# A nanobody against a cyclic phosphodiesterase-like protein

The target, a cyclic phosphodiesterase-like protein from Verrucomicrobiota: MTEHDPTAVLAYWLIPAEPTRSFFSSLIKELSERFDAPLFEPHLTIYSTSKGDQDAAEVLGRTFSVCEPFRLTVRDIEHSDELTKTLFVQFEPDRRLSEASDALRRASDRIDEYELNPHLSLIYQKIDPAVKSEVANSITLPFAEVTFDLAKAIVSPAQIKSRKDVEAWRVLAARPLRPHQVQ

The starting nanobody: QVQLVESVGGLVQPGDSLRLSCAASGPTLDDYNFAWFRQVPGKEREFVSHIYPQGFTLYADSVEGRFTISRDSAKRTVYLQMNTLAPEDTAAYYCAAHSELLFSPGTVGYWGSWGQGTLVTVSS

Co-folded model of the target and the binder:
């Protein structure tokens, strides 16, 4: 898949700050090894749309020019039969996040509302439901809140059906979010 | 494969502080979880604290705010700083190690390696 494929999707991700990013990366790696699943960067998709001729770096710059990191509250670990929601961390709704998602939509010249469901996937693989439920129950997150301090624009296949689609993800642009200065 | 040796404990007064150490040996220790458990005679071994490879920590409610777990990777040592000790903290203290994140850290049976234990007595 190329970055100019008209069937591709342009996704905007938030990336966890350290040390949380490393925790999620290690957990993803353990699950990948156990279930023969693809590796990927821990992320939360904040917006996605059909890829055209957008300048992803410009969109990130306009949207996040003066933007503090996002702090999201963990709700729980959830799972489903959908490949794109196999096993994931669910976050509570957040107003700043919803506003940023809408800003990305407007900067992309799109009208249709995006349904934001803030979550961070831990694995993309078909897993027996009983085993998946047991794995979900064995996960302890040693934090109640995740800070996201980096935004990325990603080229993705239009649908995620298999390992090769996850492995096709490519970064187009990235932008750090600046910490708020304590007075 | 991982071997764990706790420091000598001690006899202290209520309100005192004491620091336990656990020397660890073995390959790839930077990827290990470490924990402290304690056992009052006649009772089951209970969770005290856990430190993750990434530096996150967890504490049992009974010790949170008073005890601090830490590690020094260069010295291959895990510490338990115990402040504001009370008679109910009297127990044998054990350090434990495990290399995976997918397990139930509060459950004794999931920890793969254990130290010999060291006695801490807080006099009344």
């Amino acid at each position: 898949m190329t970055e100019h494929d008209p069937t591709a999707v342009l996704a905007y991700w938030l990336i966890p700050a350290e040390p949380t990013r490393s925790f999620f990366s290690s957990l993803i790696k353990e699950l990948s090894e156990r279930f023969d699943a693809p590796l990927f960067e821990p992320h939360l998709t904040i917006y996605s749309t059909s890829k055209g001729d957008q300048d992803a770096a410009e969109v990130l710059g306009r949207t996040f020019s003066v933007c503090e990191p996002f702090r999201l509250t963990v709700r729980d670990i959830e799972h489903s039969d959908e490949l794109t929601k196999t096993l994931f961390v669910q976050f509570e709704p957040d107003r700043r996040l919803s506003e940023a998602s809408d800003a990305l939509r407007r900067a992309s010249d799109r009208i249709d509302e995006y349904e934001l469901n803030p979550h961070l996937s831990l694995i993309y693989q078909k897993i027996d439901p009983a085993v998946k439920s047991e794995v979900a129950n064995s996960i302890t997150l040693p934090f109640a809140e995740v800070t996201f301090d980096l935004a990325k624009a990603i080229v993705s296949p239009a649908q995620i059906k298999s390992r090769k689609d996850v492995e096709a993800w490519r970064v187009l642009a990235a932008r750090p979010l600046r910490p708020h200065q304590v007075q | 494969q991982v071997q764990l040796v706790e420091s000598v404990g001690g006899l202290v007064q209520p309100g005192d502080s004491l620091r336990l150490s656990c020397a660890a040996s073995g390959p790839t220790l930077d990827d290990y979880n470490f924990a402290w458990f304690r056992q009052v005679p006649g009772k089951e071994r209970e969770f005290v604290s856990h430190i993750y490879p990434q530096g996150f920590t967890l504490y049992a409610d009974s010790v949170e705010g008073r005890f601090t777990i830490s590690r020094d990777s260069a010295k291959r040592t895990v510490y338990l700083q115990m402040n504001t000790l009370a008679p109910e903290d009297t127990a044998a203290y054990y350090c434990a190690a495990h290399s995976e994140l997918l397990f139930s850290p509060g459950t004794v049976g999931y920890w793969g390696s254990w130290g010999q234990g060291t006695l801490v007595t807080v006099s009344s």

The site joins a helical stretch of the target, P19 to R34, with a second stretch, V135 to F143, that passes from helix into loop. Numbering runs sequentially along each chain and follows no antibody scheme. Every structure and outcome here is a computed prediction, untested by experiment.

At the start, the binder's CDR2 sets Y52 against target F23 and P142, while F56 covers both along with P19, T20 and F143. Binder L58 meets P142, and Q54 hydrogen-bonds to target S26. From CDR3, L101 lies against target F23, S26, L27 and E30, and L102 against L27, L31 and I139. Both leucines hydrogen-bond to E30 through their backbones.

## Around target F23

Does Y52→Q + L101→Y make the binder stickier? No, it is predicted to be far less sticky than the starting design. Both edits replace side chains that touch target F23, one with a polar amide and one with a bulky ring. The mutant has no reliable placement, so neither edit can be blamed individually.

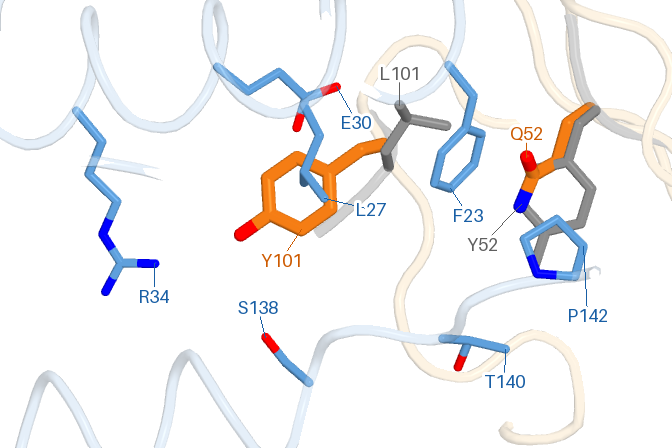
Binder L101→Y and Y52→Q overlaid on the earlier pose near target F23, L27, E30 and P142, with old side chains gray, new ones orange and target residues blue. Throughout, dashed lines are the polar contacts of just the one model drawn; the discussion ignores those that don't recur across predictions.

Does Y52→R + L58→F + F103→H + P105→L disrupt association? Yes, the predicted disruption is severe. Binder Y52 and L58 originally meet target P142, while F103 and P105 only graze target S138 and T140. The new contacts cannot be read because the pose is uncertain, though the loss of Y52 is shared with the previous mutant.

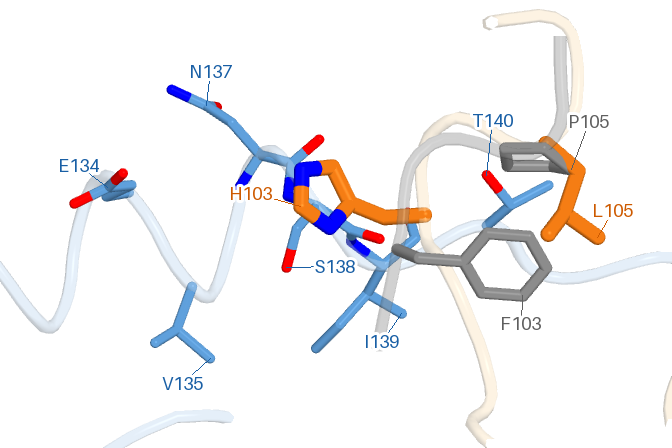
Binder F103→H and P105→L overlaid on the earlier pose beside target S138, I139 and T140.

Does L101→Y alone help or harm? It harms predicted binding. The tyrosine keeps target F23, L27 and E30 and hydrogen-bonds to the backbone of T140, but the backbone bonds from binder 101 and 102 to E30 disappear, as does the bond from Q54 to target S26. Binder F103 moves onto target L27, E30 and L31, while L102 leaves L27. The larger ring seems to rearrange the loop at a cost its new contacts do not repay.

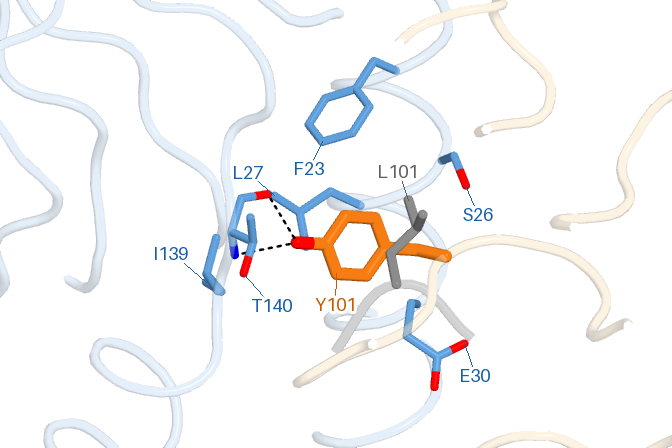
Binder L101→Y among target F23, S26, L27, E30 and T140.

With Y52→D, is binding increased, decreased or unchanged? Predicted binding is greatly decreased, and the mutant finds no dependable pose. This edit isolates position 52. Target F23 and P142 offer nonpolar rings, which suit a tyrosine's flat face. A short, charged aspartate probably covers little of that surface and is costly to remove from water. The starting design remains the best so far.

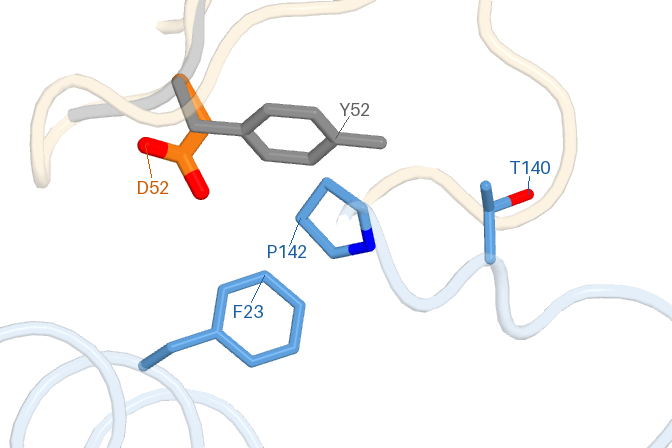
Binder Y52→D overlaid on the earlier pose near target F23, T140 and P142.

## Along target E30 and S138

Does E100→H make the binder stickier? No, it is predicted to be about equally sticky, and the edit is left behind. Both side chains make only glancing contact with target E30. Removing an acid from beside another acid might seem useful, but histidine forms no clear interaction in its place.

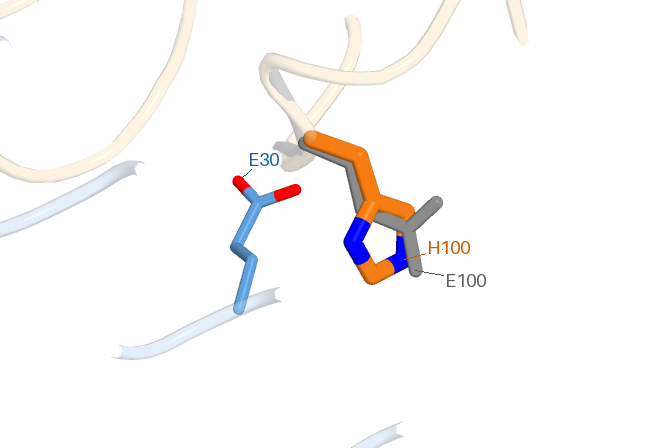
Binder E100→H beside target E30.

Does Y52→R + T57→L + L102→F + P105→L disrupt association? Yes, modelled association suffers badly, and the binder cannot be placed with any certainty. Binder T57 and P105 start at the fringe, whereas L102 lies against target L27, L31 and I139. Since Y52 is also replaced, the result says little about the other positions.

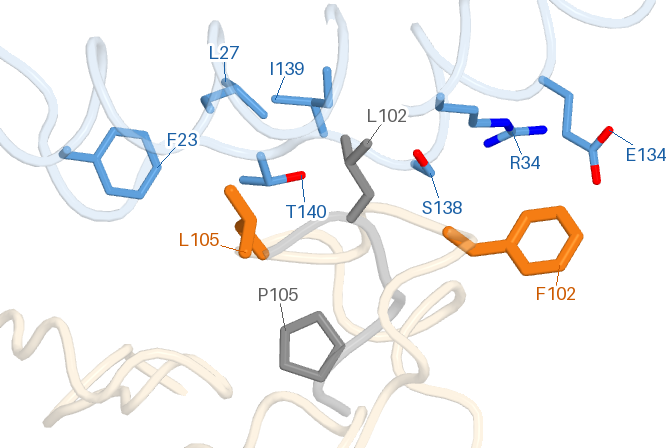
Binder L102→F and P105→L with target L27, R34, S138, I139 and T140.

Does S104→K help or harm? It helps predicted binding, and this mutant becomes the best design so far. The serine has no lasting contact with the target, while the lysine reaches far enough to brush target N137 and S138. A long side chain ending in an amine plausibly suits this polar edge, although such light contact explains the gain only in part.

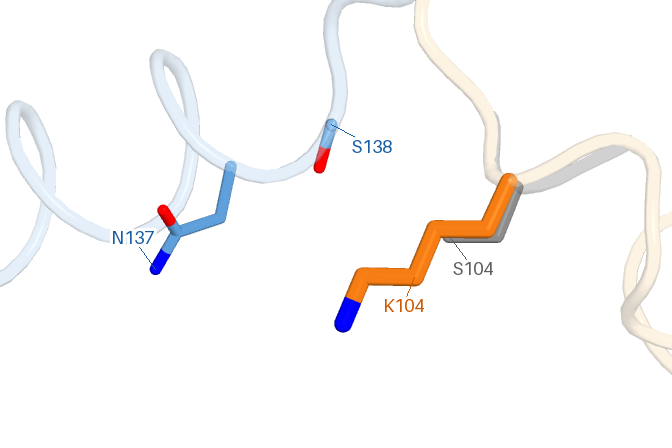
Binder S104→K near target N137 and S138.

## The nonpolar surface and its polar rim

With Y52→N + F56→Y + L58→Y + L102→P added to the K104 design, is binding increased, decreased or unchanged? It is greatly decreased in the prediction, with no trustworthy pose. Y52 loses its ring, and hydroxyl-bearing rings replace two other side chains that meet target P142. Proline at binder 102 also lacks the backbone NH that could donate a hydrogen bond to target E30. Any of these changes could contribute.

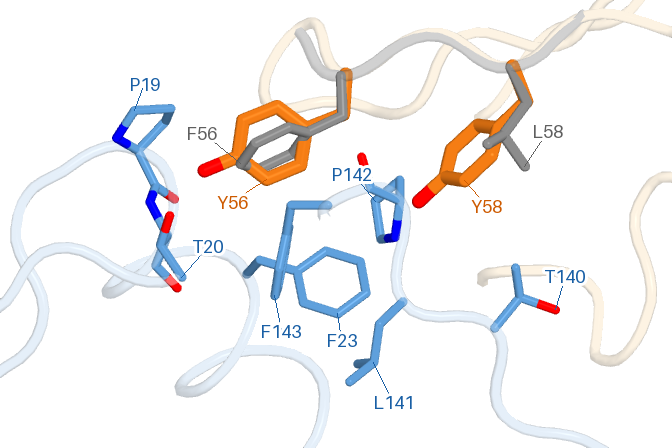
Binder F56→Y and L58→Y overlaid on the earlier pose near target P19, T20, F23, P142 and F143.

Does S99→R + L101→W + L102→F + F103→I make the binder stickier? No, it is predicted to be less sticky. W101 covers target F23, L27, E30 and I139, but F102 gives up the leucine's nonpolar contacts and only skims E30 and S138. Both positions lose their backbone bonds to E30, I103 loses the backbone bond that F103 makes with target S138 in the K104 design, and R99 has no steady partner. As with L101→Y, extra bulk may displace the loop, though these edits are not separated.

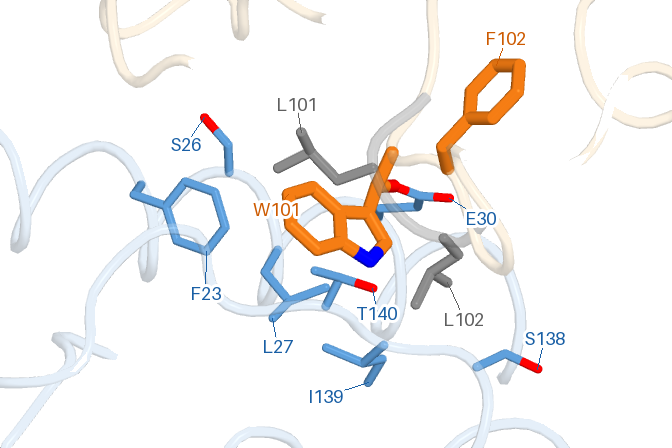
Binder L101→W and L102→F with target F23, L27, E30, S138 and I139.

Does P53→A + E100→S + F103→G + W111→Y disrupt association? No, predicted association is promoted, and all four edits join K104 in the best design so far. Binder E100 holds a negative charge close to target E30, whereas S100 hydrogen-bonds to it. G103 keeps the backbone bond to target S138, so that bond needs no side chain. Positions 53 and 111 stay off the target.

The gain comes even though binder L58 loosens from target P142 and L102 loses both its L27 contact and its backbone bond to E30. Trading repulsion for a hydrogen bond is an attractive explanation, but no mutant tests E100→S alone.

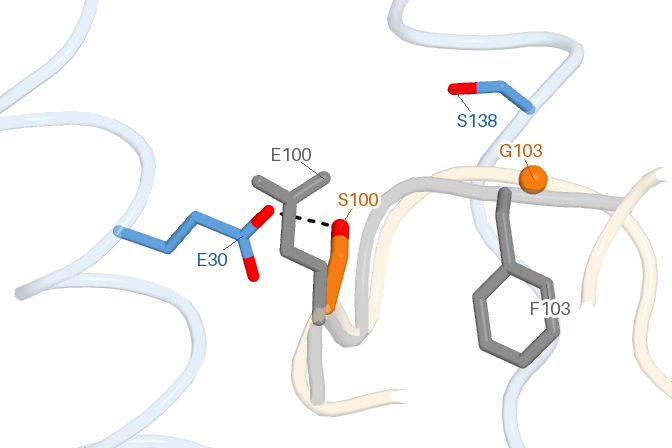
Binder F103→G and E100→S with target S138 and E30.

Does L58→F + S100→T + L101→R + P105→L help or harm? It harms predicted binding greatly, despite some appealing contacts. F58 rests against target P142, T100 preserves the bond to target E30, and R101 adds a salt bridge to E30. However, position 101 loses target L27, which binder L102 now picks up, and L105 drifts from target T140. Putting a charge beside target F23 may cost more than the salt bridge returns, but the cause is not isolated.

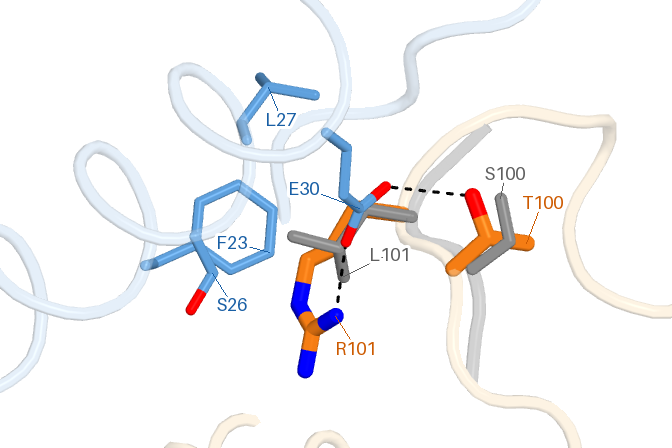
Binder L101→R and S100→T near target F23, S26, L27 and E30.

With Y52→R alone, is binding increased, decreased or unchanged? Predicted binding is sharply decreased. Arginine still lies against target F23 and P142 and even hydrogen-bonds to the backbone of T140, but binder F56 loses F23. Glutamine, aspartate, asparagine and arginine at 52 all appear in much poorer mutants, which suggests that the aromatic ring matters, perhaps also by supporting F56.

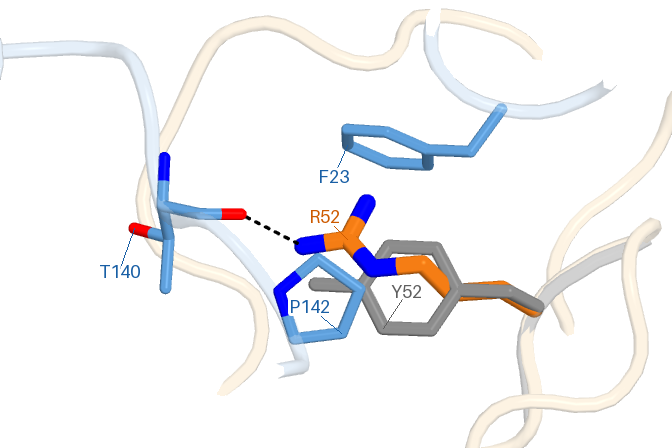
Binder Y52→R with target F23, T140 and P142.

## CDR3 and the edges of the site

Does H98→T + T107→N make the binder stickier? Yes, it is predicted to be stickier, and both edits enter the best design so far. Neither position holds a target contact before or after. Elsewhere, binder L58 returns to target P142, and K104 settles against target S138 and hydrogen-bonds to the backbone of I139. The pair may act indirectly by adjusting the shape of CDR3, with each edit's share unknown.

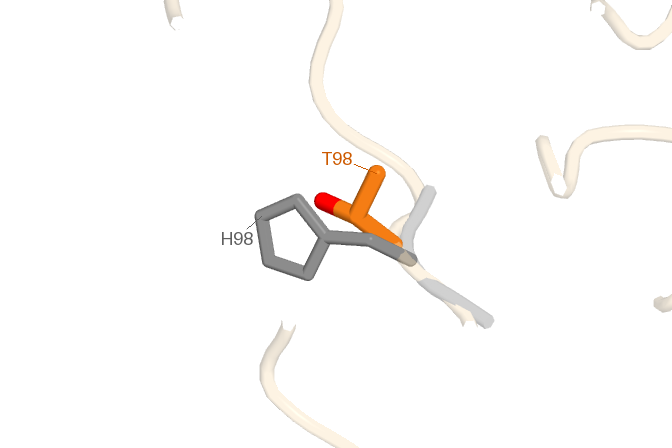
Binder H98→T, with no target residue close enough to be drawn.

Does S99→R disrupt association? No, predicted association is essentially unaffected, and the serine stays. Both residues only graze target E30, so the added positive charge yields no salt bridge. This hints that the earlier mutant containing R99 suffered mainly from its edits at 101 to 103, although the background differs.

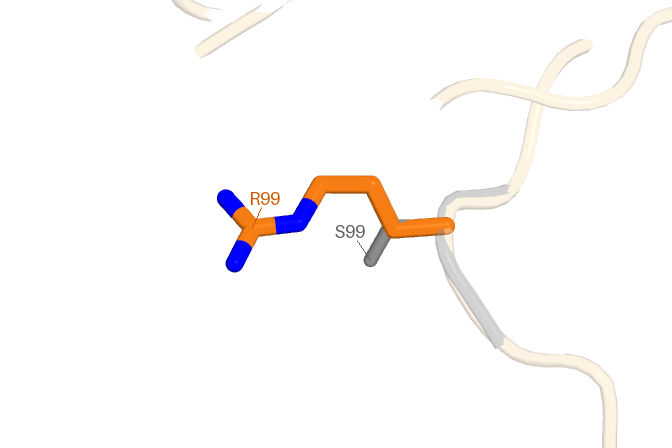
Binder S99→R, with no target residue near enough to appear.

Does Q54→H + L102→K help or harm? It harms predicted binding, and neither edit is kept. H54 retains the glutamine's contacts with target S22, F23 and S26 and adds a bond to the S22 backbone. K102 still meets target E30 and L31, but loses I139 and brings its charge close to target R34. Binder K104 also loses its bond to I139. The lysine is the likelier cause, though it is not tested alone.

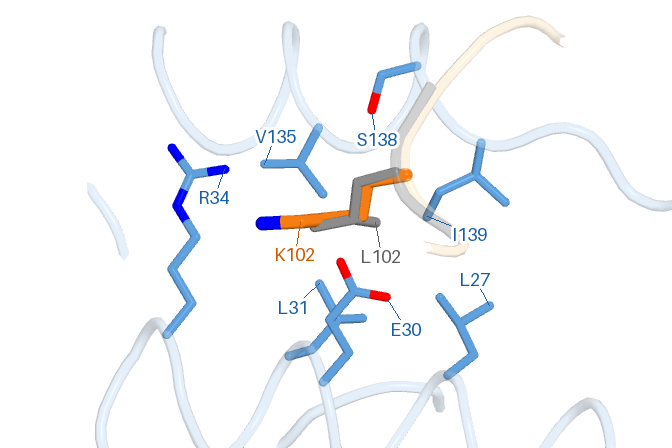
Binder L102→K among target E30, L31, R34 and I139.

## What the target wants

The best design overall carries P53→A + H98→T + E100→S + F103→G + S104→K + T107→N + W111→Y and is predicted to bind far better than the start, with a confidently modelled interface.

Its sequence: QVQLVESVGGLVQPGDSLRLSCAASGPTLDDYNFAWFRQVPGKEREFVSHIYAQGFTLYADSVEGRFTISRDSAKRTVYLQMNTLAPEDTAAYYCAATSSLLGKPGNVGYYGSWGQGTLVTVSS

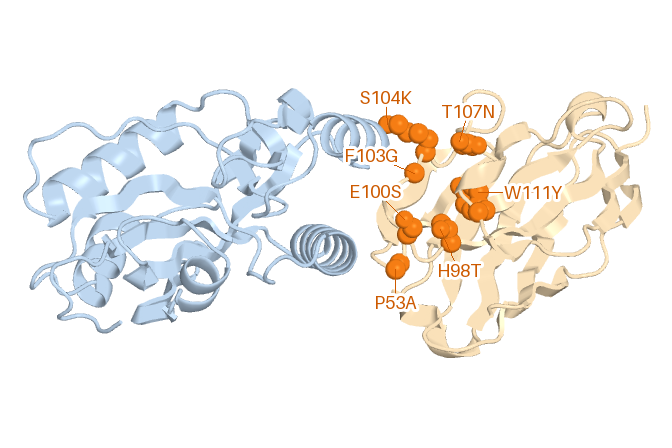
The whole final complex, with the target pale blue, the binder pale orange and side chains that differ from the start as orange spheres.

The predictions favor aromatic cover for target F23 and P142, most clearly from binder Y52. F56 and L58 complete that cover, and Q54 bonds to target S26, though none of those three is tested alone. Leucine-sized nonpolar side chains suit binder 101, against target F23 and L27, and 102, against L31 and I139.

At the rim, the favored design meets target E30 with a small hydrogen-bond donor, S100, and with the backbone of L101. Binder G103 pairs with the backbone of target S138, K104 bonds to the backbones of N137 and I139, and P105 rests against T140.

The predictions disfavor replacing the ring at 52 with a polar or charged side chain, or putting a bulky ring at 101. With less certainty, they also disfavor positive charge at 101 or 102. In these models, an added hydrogen bond or salt bridge does not make up for a disturbed nonpolar core.